The target is the DUF5067 domain-containing protein from Fructilactobacillus florum.

Target sequence: MKKRWLSVPIILSSGLLAGCSFVNPGANRQSKSTNQKTTSQPVKASFENNILKTNQATIKITAVKTTRPNQTYPQPIITFIYKTTNNGSTSITPQSTWKKSFNALQQGNQLPTTTLKDPSIPDNNQRQLQSNQSVENATSYQLKNQTDPVTLQATISKSEQPFSDSKQQNLDTITLGSQIYNIKQ

Starting minibinder: ELLQEIKKKDPVYKKMSPELQKKFDEALEQAVKEGKTGSNDQVNVLDGDTWYQFDFKLKKFKKLNQ

Modelled complex:
């Protein structure tokens, strides 16, 4: 047991140790903040094969499930399970990214979102994703019925200022495509 | 090229069970009603654990990996 030597836990605050190792002259340069990988991606946005790809995010749908009515949820529910990846430099959440990207329809009618509490379904709606982070999440909708197909339509907006108000509004939204899911068993 | 002619000749569709074919016919009909038949639209039907897809760009039925 003679490790008295090892009792120098002070190592941790080395700043006291040798007088002052400058916080680092070294960092002075390399902090070149290559931070921004400047990969100006010439990304063409798309929604095909259950994958949405944009400059800001990738959303890969990995499962589509339905829940029949029960005492807790009297309406049938469709749940999309997906993985969201932040392709950009600004923080995003899975819920907000999904909501601005997709409309779900059944028989031409928009479906309202709903909350399904089920421990087998991921819930990371509000998780803040930094650049290149990913997380699995889910979004659920109330169905009108359990037999008609559900259309998931993807769009993006090119304008953050939809304001020139005049006649260009419809030019600021691009439809990327749709995935139609037959949910009948 | 009409969907009916594609179905008659597509080897993947022809090997589907009648029940799976009917599910596809219903989903394809809904896609037509909604105007979702452009080259960026796809129709998906689950059979067991396997997703099958019709791709309006390729005009073909295919089995997806998964």
């Amino acid at each position: 047991m003679k490790k008295r030597w090892l009792s120098v836990p002070i190592i941790l605050s080395s700043g006291l140790l040798a007088g002052c190792s400058f916080v680092n002259p070294g960092a002075n340069r390399q902090s070149k903040s290559t931070n921004q990988k400047t990969t100006s991606q010439p990304v063409k946005a798309s929604f095909e094969n259950n994958i949405l790809k944009t400059n800001q995010a990738t959303i890969k749908i990995t499962a589509v499930k339905t829940t029949r009515p029960n005492q807790t949820y009297p309406q049938p529910i469709i749940t999309f399970i997906y993985k969201t990846t932040n392709n950009g430099s600004t923080s995003i959440t899975p819920q907000s990214t999904w909501k601005k990207s997709f409309n779900a329809l059944q028989q031409g009618n928009q479906l309202p979102t709903t909350t399904l509490k089920d421990p087998s379904i991921p819930d990371n709606n509000q998780r803040q994703l930094q650049s290149n982070q990913s997380v699995e999440n889910a979004t659920s909708y109330q169905l009108k019925n359990q037999t008609d197909p559900v259309t998931l339509q993807a769009t993006i907006s090119k304008s953050e200022q939809p304001f020139s108000d005049s006649k260009q509004q419809n030019l600021d939204t691009i439809t990327l495509g749709s995935q139609i899911y037959n949910i009948k068993q | 090229e009409l969907l009916q002619e594609i179905k008659k000749k597509d080897p993947v569709y022809k090997k589907m069970s009648p029940e799976l074919q009917k599910k596809f016919d219903e989903a394809l009909e809904q896609a037509v009603k909604e105007g979702k038949t452009g080259s960026n639209d796809q129709v998906n039907v689950l059979d067991g654990d396997t997703w099958y897809q019709f791709d309006f760009k390729l005009k073909k039925f295919k089995k997806l990996n998964q």

Every structure and binding outcome here is a computational prediction, not a measurement.

## Variant 1: K23→W and V43→K

Problem: In the starting design, our first incumbent, K23 on helix 3 hydrogen-bonds to target N182 and K184, while V43 on strand 1 rests against target I180. What do K23→W and V43→K do?

Solution: The variant is predicted to bind far more weakly, with no reliable pose. Placing a charge against hydrophobic I180 may be costly, though either edit could be responsible.

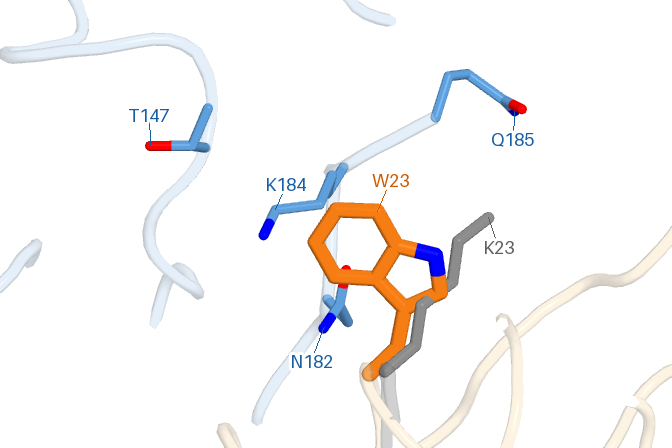
K23→W overlaid on the incumbent's pose, with the old side chain gray, the new one orange, and target N182, K184 and Q185 blue. The close-ups each come from a single predicted structure, whose polar contacts are dashed; the text counts only contacts that most of the models share.

## Variant 2: Q42→Y and N44→D

Problem: Binder Q42 and N44, on strand 1, pair with the target's backbone at S178, I180 and N182. Both hydrogen-bond to target Q179, and Q42 also to N49. How do Q42→Y and N44→D fare?

Solution: A much weaker binder is expected, and its placement is uncertain. Added bulk or negative charge may disrupt the amides' hydrogen bonds.

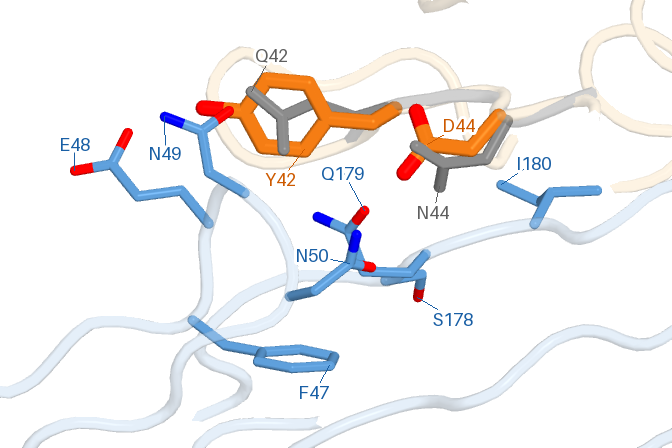
Q42→Y and N44→D overlaid on the incumbent's pose, with target N49, N50 and Q179.

## Variant 3: Q42→F and N44→L

Problem: The same amides also pack, Q42 against target E48, N49 and Q179, and N44 against target Y181. What about the hydrophobic pair Q42→F and N44→L?

Solution: By the model, binding is far less likely, and no convincing pose emerges. Neither new side chain can hydrogen-bond, suggesting that packing alone is insufficient here.

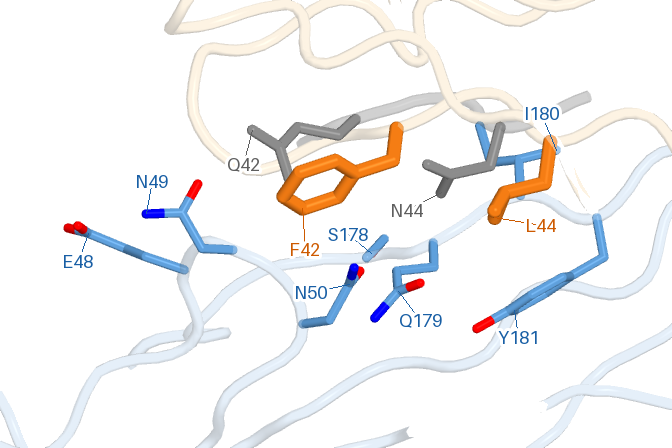
Q42→F and N44→L with target N49, Q179 and Y181.

## Variant 4: Q4→E and N40→K

Problem: Binder Q4 on helix 1 has no lasting target contact, and loop residue N40 only grazes target F47 and L176 through S178. What follows from Q4→E and N40→K?

Solution: This variant is predicted to bind more tightly and becomes the incumbent. K40 lies against target L176 and forms a backbone hydrogen bond with S178, plausibly extending the strand pairing. Binder Q53 gains a hydrogen bond to target Q179. E4 remains unengaged, though its contribution isn't tested separately.

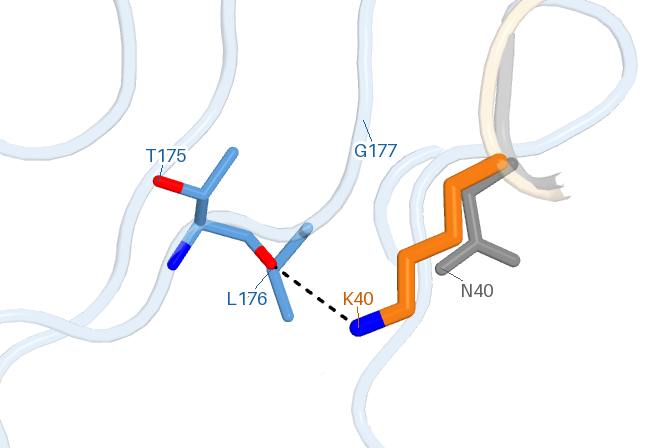
N40→K with target T175, L176 and G177.

## Variant 5: E26→R and L46→F

Problem: Binder E26 on helix 3 forms a salt bridge with target K184, while L46 on strand 1 has no consistent partner. How do E26→R and L46→F compare?

Solution: A stronger binder is expected, so both edits are kept. R26 only brushes target T147 and P149, but the F46 backbone hydrogen-bonds to target N182, and binder A27 settles against P149. A better fit may outweigh the lost salt bridge, though neither edit can be credited alone.

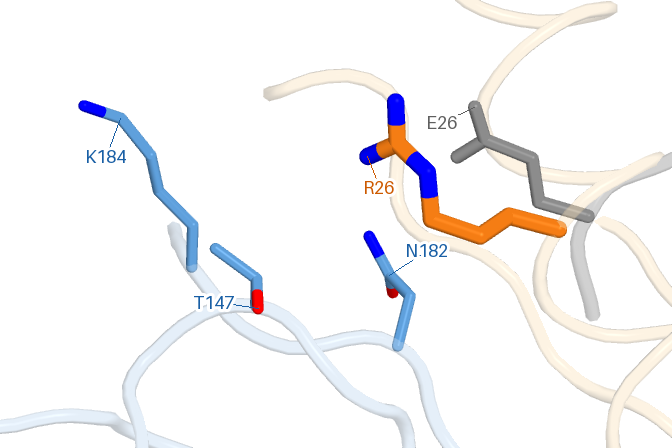
E26→R with target T147, N182 and K184.

## Variant 6: K23→H and D41→H

Problem: Binder K23 now just skims target N182, and D41 on strand 1 hydrogen-bonds to the backbone of target S178. What happens with K23→H and D41→H?

Solution: Predicted binding is much weaker. H23 remains peripheral, while H41 keeps that bond, adds another to S178 and meets target G177. These contacts don't explain the drop.

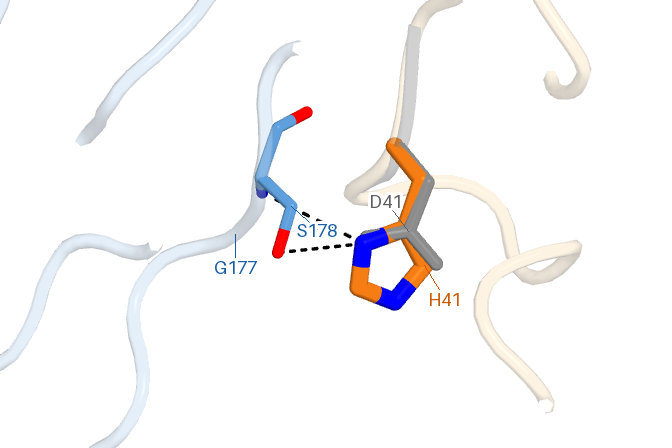
D41→H with target G177 and S178.

## Variant 7: K62→R

Problem: Binder K62 on strand 3 scarcely reaches target N49. Does K62→R, which preserves the charge, matter?

Solution: The variant is less likely to bind, by the model. R62 gains a hydrogen bond to N49, so the contacts offer no clear reason.

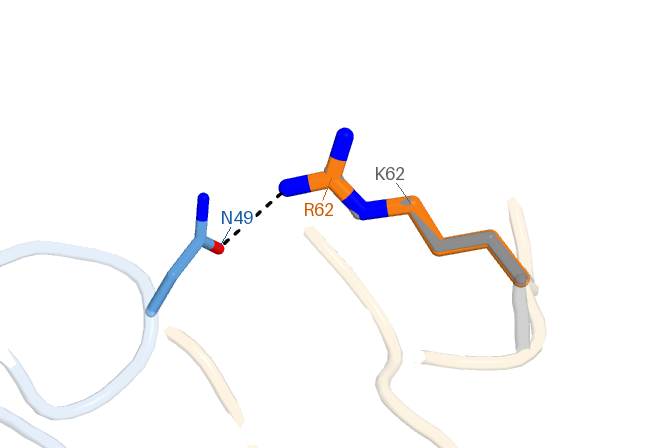
K62→R with target N49, the old binder overlaid on the new pose.

## Variant 8: E34→A and K40→R

Problem: Binder E34 on helix 3 hydrogen-bonds to target T151, and K40 engages target L176 and S178. Where do E34→A and K40→R lead?

Solution: The result is expected to be a far weaker binder. A34 loses contact, and R40 stays against L176 but bonds to the backbone of target T175 instead of S178. Either lost hydrogen bond could contribute.

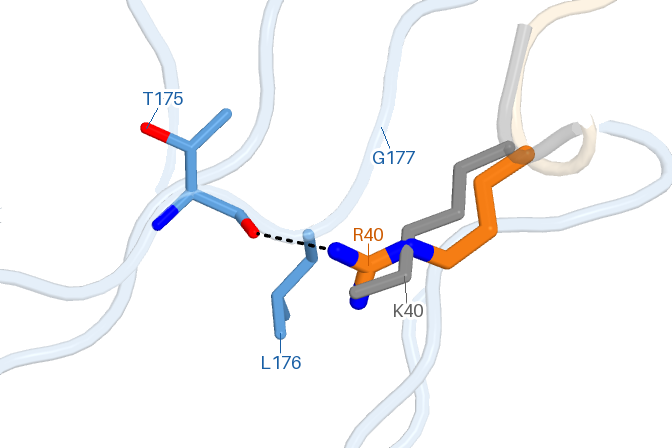
K40→R with target T175, L176 and G177.

## Variant 9: A27→G and D41→E

Problem: Binder A27 on helix 3 sits against target P149, and D41 bonds to the backbone of target S178. What do A27→G and D41→E bring?

Solution: Binding becomes much less likely, by the model, which cannot place the variant reliably. Glycine may destabilize the helix, or the longer glutamate may fit poorly.

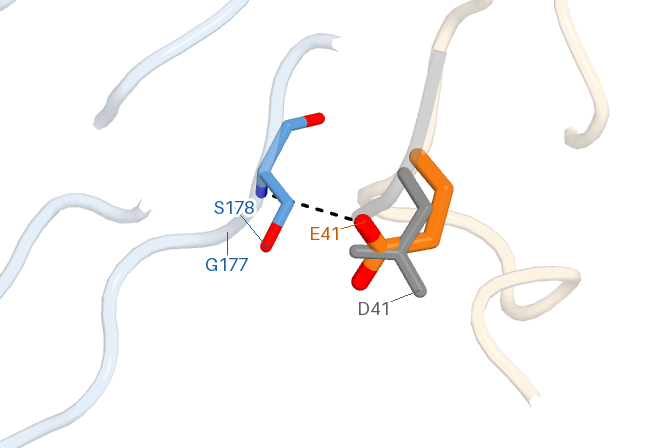
D41→E with target G177 and S178.

## Variant 10: K36→Y

Problem: Binder loop residue K36 lies across target T151 and S178. How does K36→Y change things?

Solution: Tighter binding is predicted, making this the incumbent. Y36 keeps those contacts and also reaches target I180, so its ring probably covers this hydrophobic side chain better than lysine can. The gain comes despite lost hydrogen bonds from binder E34 and D41, and despite binder R26 moving against the similarly charged target K184.

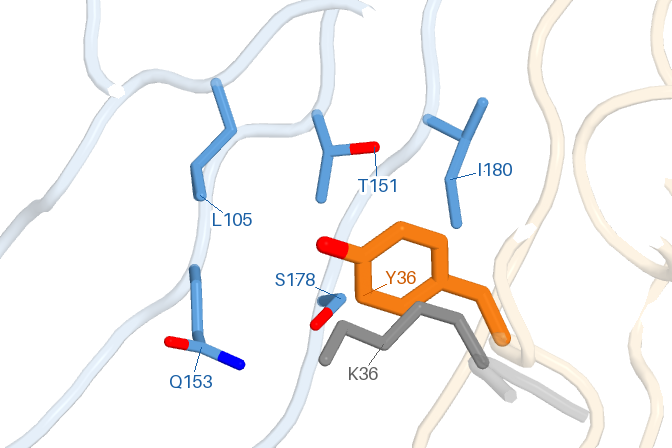
K36→Y with target T151, S178 and I180.

## Variant 11: V45→I

Problem: Binder V45 on strand 1 leans on target N182. What does the extra carbon of V45→I do?

Solution: Predicted binding is essentially unchanged, and the incumbent stays. I45 touches the same residue, suggesting room for the extra carbon but little benefit.

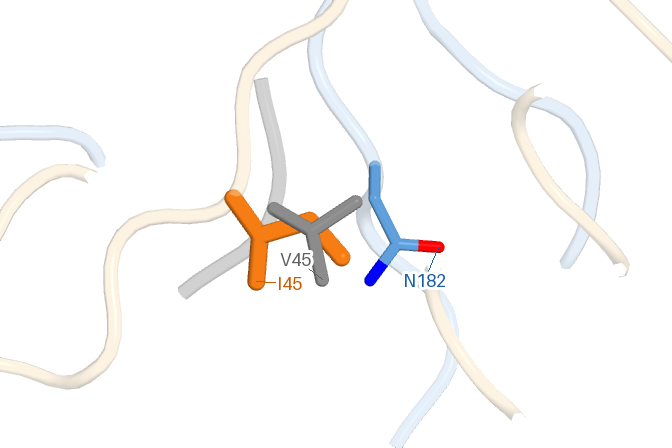
V45→I with target N182.

## Variant 12: D41→F and L64→N

Problem: Binder D41 now only grazes target G177, S178 and I180, and L64 on strand 3 skims target N50. How do D41→F and L64→N fare?

Solution: This is expected to be a much weaker binder. F41 rests on S178, N64 has no stable contact, and binder K40 loses its packing against target L176. The ring may disturb the neighbouring loop, though losing the leucine could also unsettle the fold.

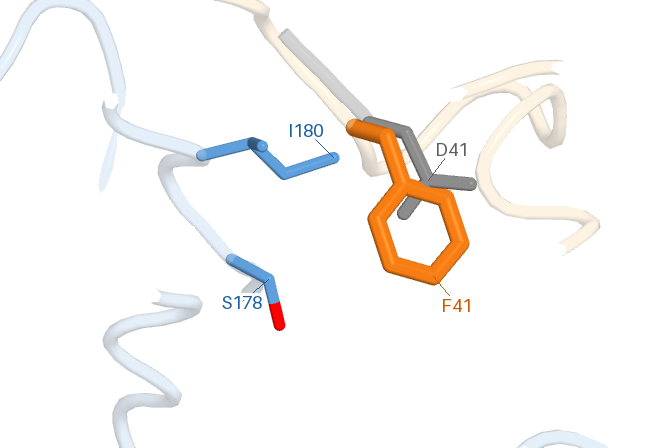
D41→F with target S178 and I180, the old binder overlaid on the new pose.

## Variant 13: Y36→K and K62→M

Problem: Binder Y36 covers target T151, S178 and I180, while K62 now hydrogen-bonds to target N49. What comes of Y36→K and K62→M?

Solution: The variant is predicted to bind more weakly. The pose moves, K36 misses I180, and M62 loses N49. Variant 10 suggests that removing tyrosine explains at least part of the loss.

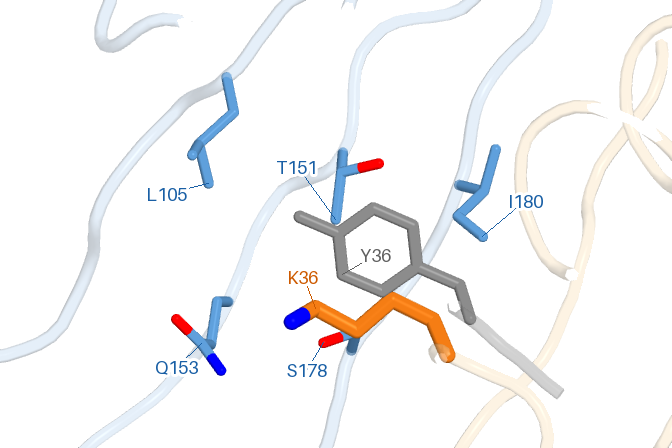
Y36→K with target T151, S178 and I180.

## Variant 14: K23→T and E34→S

Problem: On binder helix 3, K23 now touches target Q185, and E34 meets target Q107. What is the effect of K23→T and E34→S?

Solution: By the model, the variant is far less likely to bind. T23 contacts target N182 instead, S34 disengages, and binder R26 leaves target K184. The shorter side chains may lack the reach this helix needs.

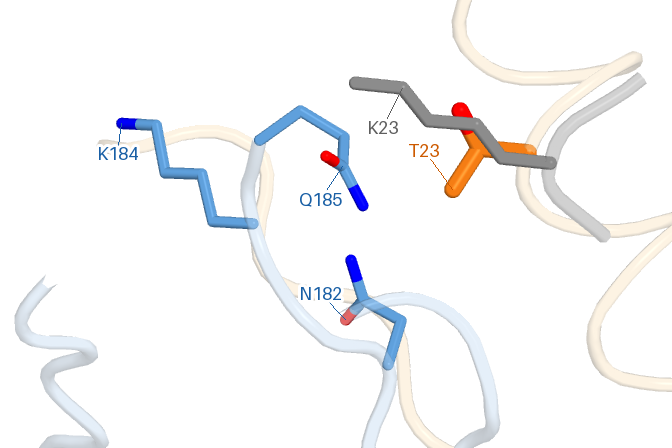
K23→T with target N182, K184 and Q185.

## Variant 15: R26→E and Q42→H

Problem: Binder R26 sits against positively charged target K184, while Q42 hydrogen-bonds to target N49 and Q179. What do R26→E and Q42→H yield?

Solution: Much weaker binding is predicted. In a shifted pose, E26 restores the salt bridge, and H42 keeps the strand pairing and Q179 but loses N49. That loss may matter, though the edits can't be separated.

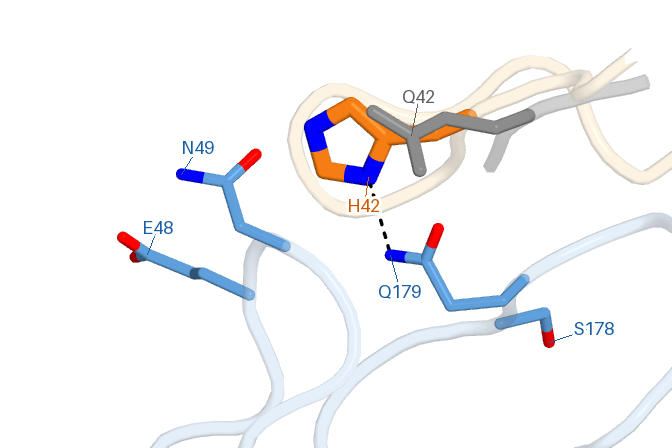
Q42→H with target N49, S178 and Q179.

## What this target wants

The best design is variant 10, which carries Q4→E, E26→R, K36→Y, N40→K and L46→F and is predicted to bind far more tightly than the start.

Final sequence: ELLEEIKKKDPVYKKMSPELQKKFDRALEQAVKEGYTGSKDQVNVFDGDTWYQFDFKLKKFKKLNQ

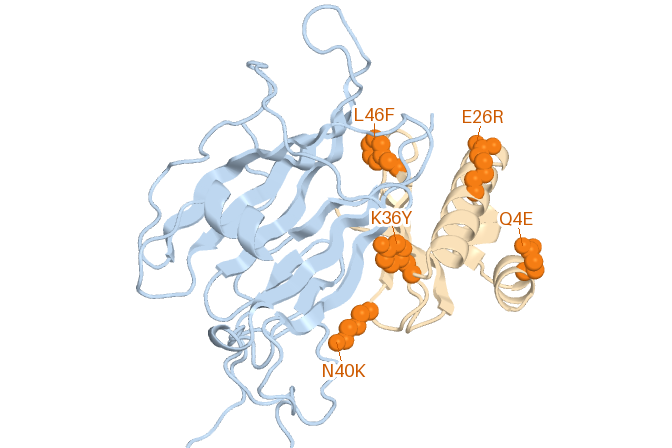
The final complex, with the target pale blue, the binder pale orange, and side chains that differ from the start as orange spheres.

The predictions favor a binder that pairs with the target's backbone from S178 to N182, using binder positions 40, 42 and 44. Amides suit 42 and 44, where they hydrogen-bond to target N49, N50 and Q179. Packing surrounds this core: binder V43 and the aromatic Y36 cover target I180, binder W51 meets target V64 and Y181, and binder K40 lies along target L176. Valine and isoleucine serve about equally at 45.

The predictions also favor keeping aspartate at binder position 41, lysine at 62, and long polar side chains at 23 and 34. They discourage replacing the core amides, putting a charge at 43 or glycine at 27, although most of this evidence comes from paired edits. An added hydrogen bond or salt bridge is no guarantee of tighter predicted binding.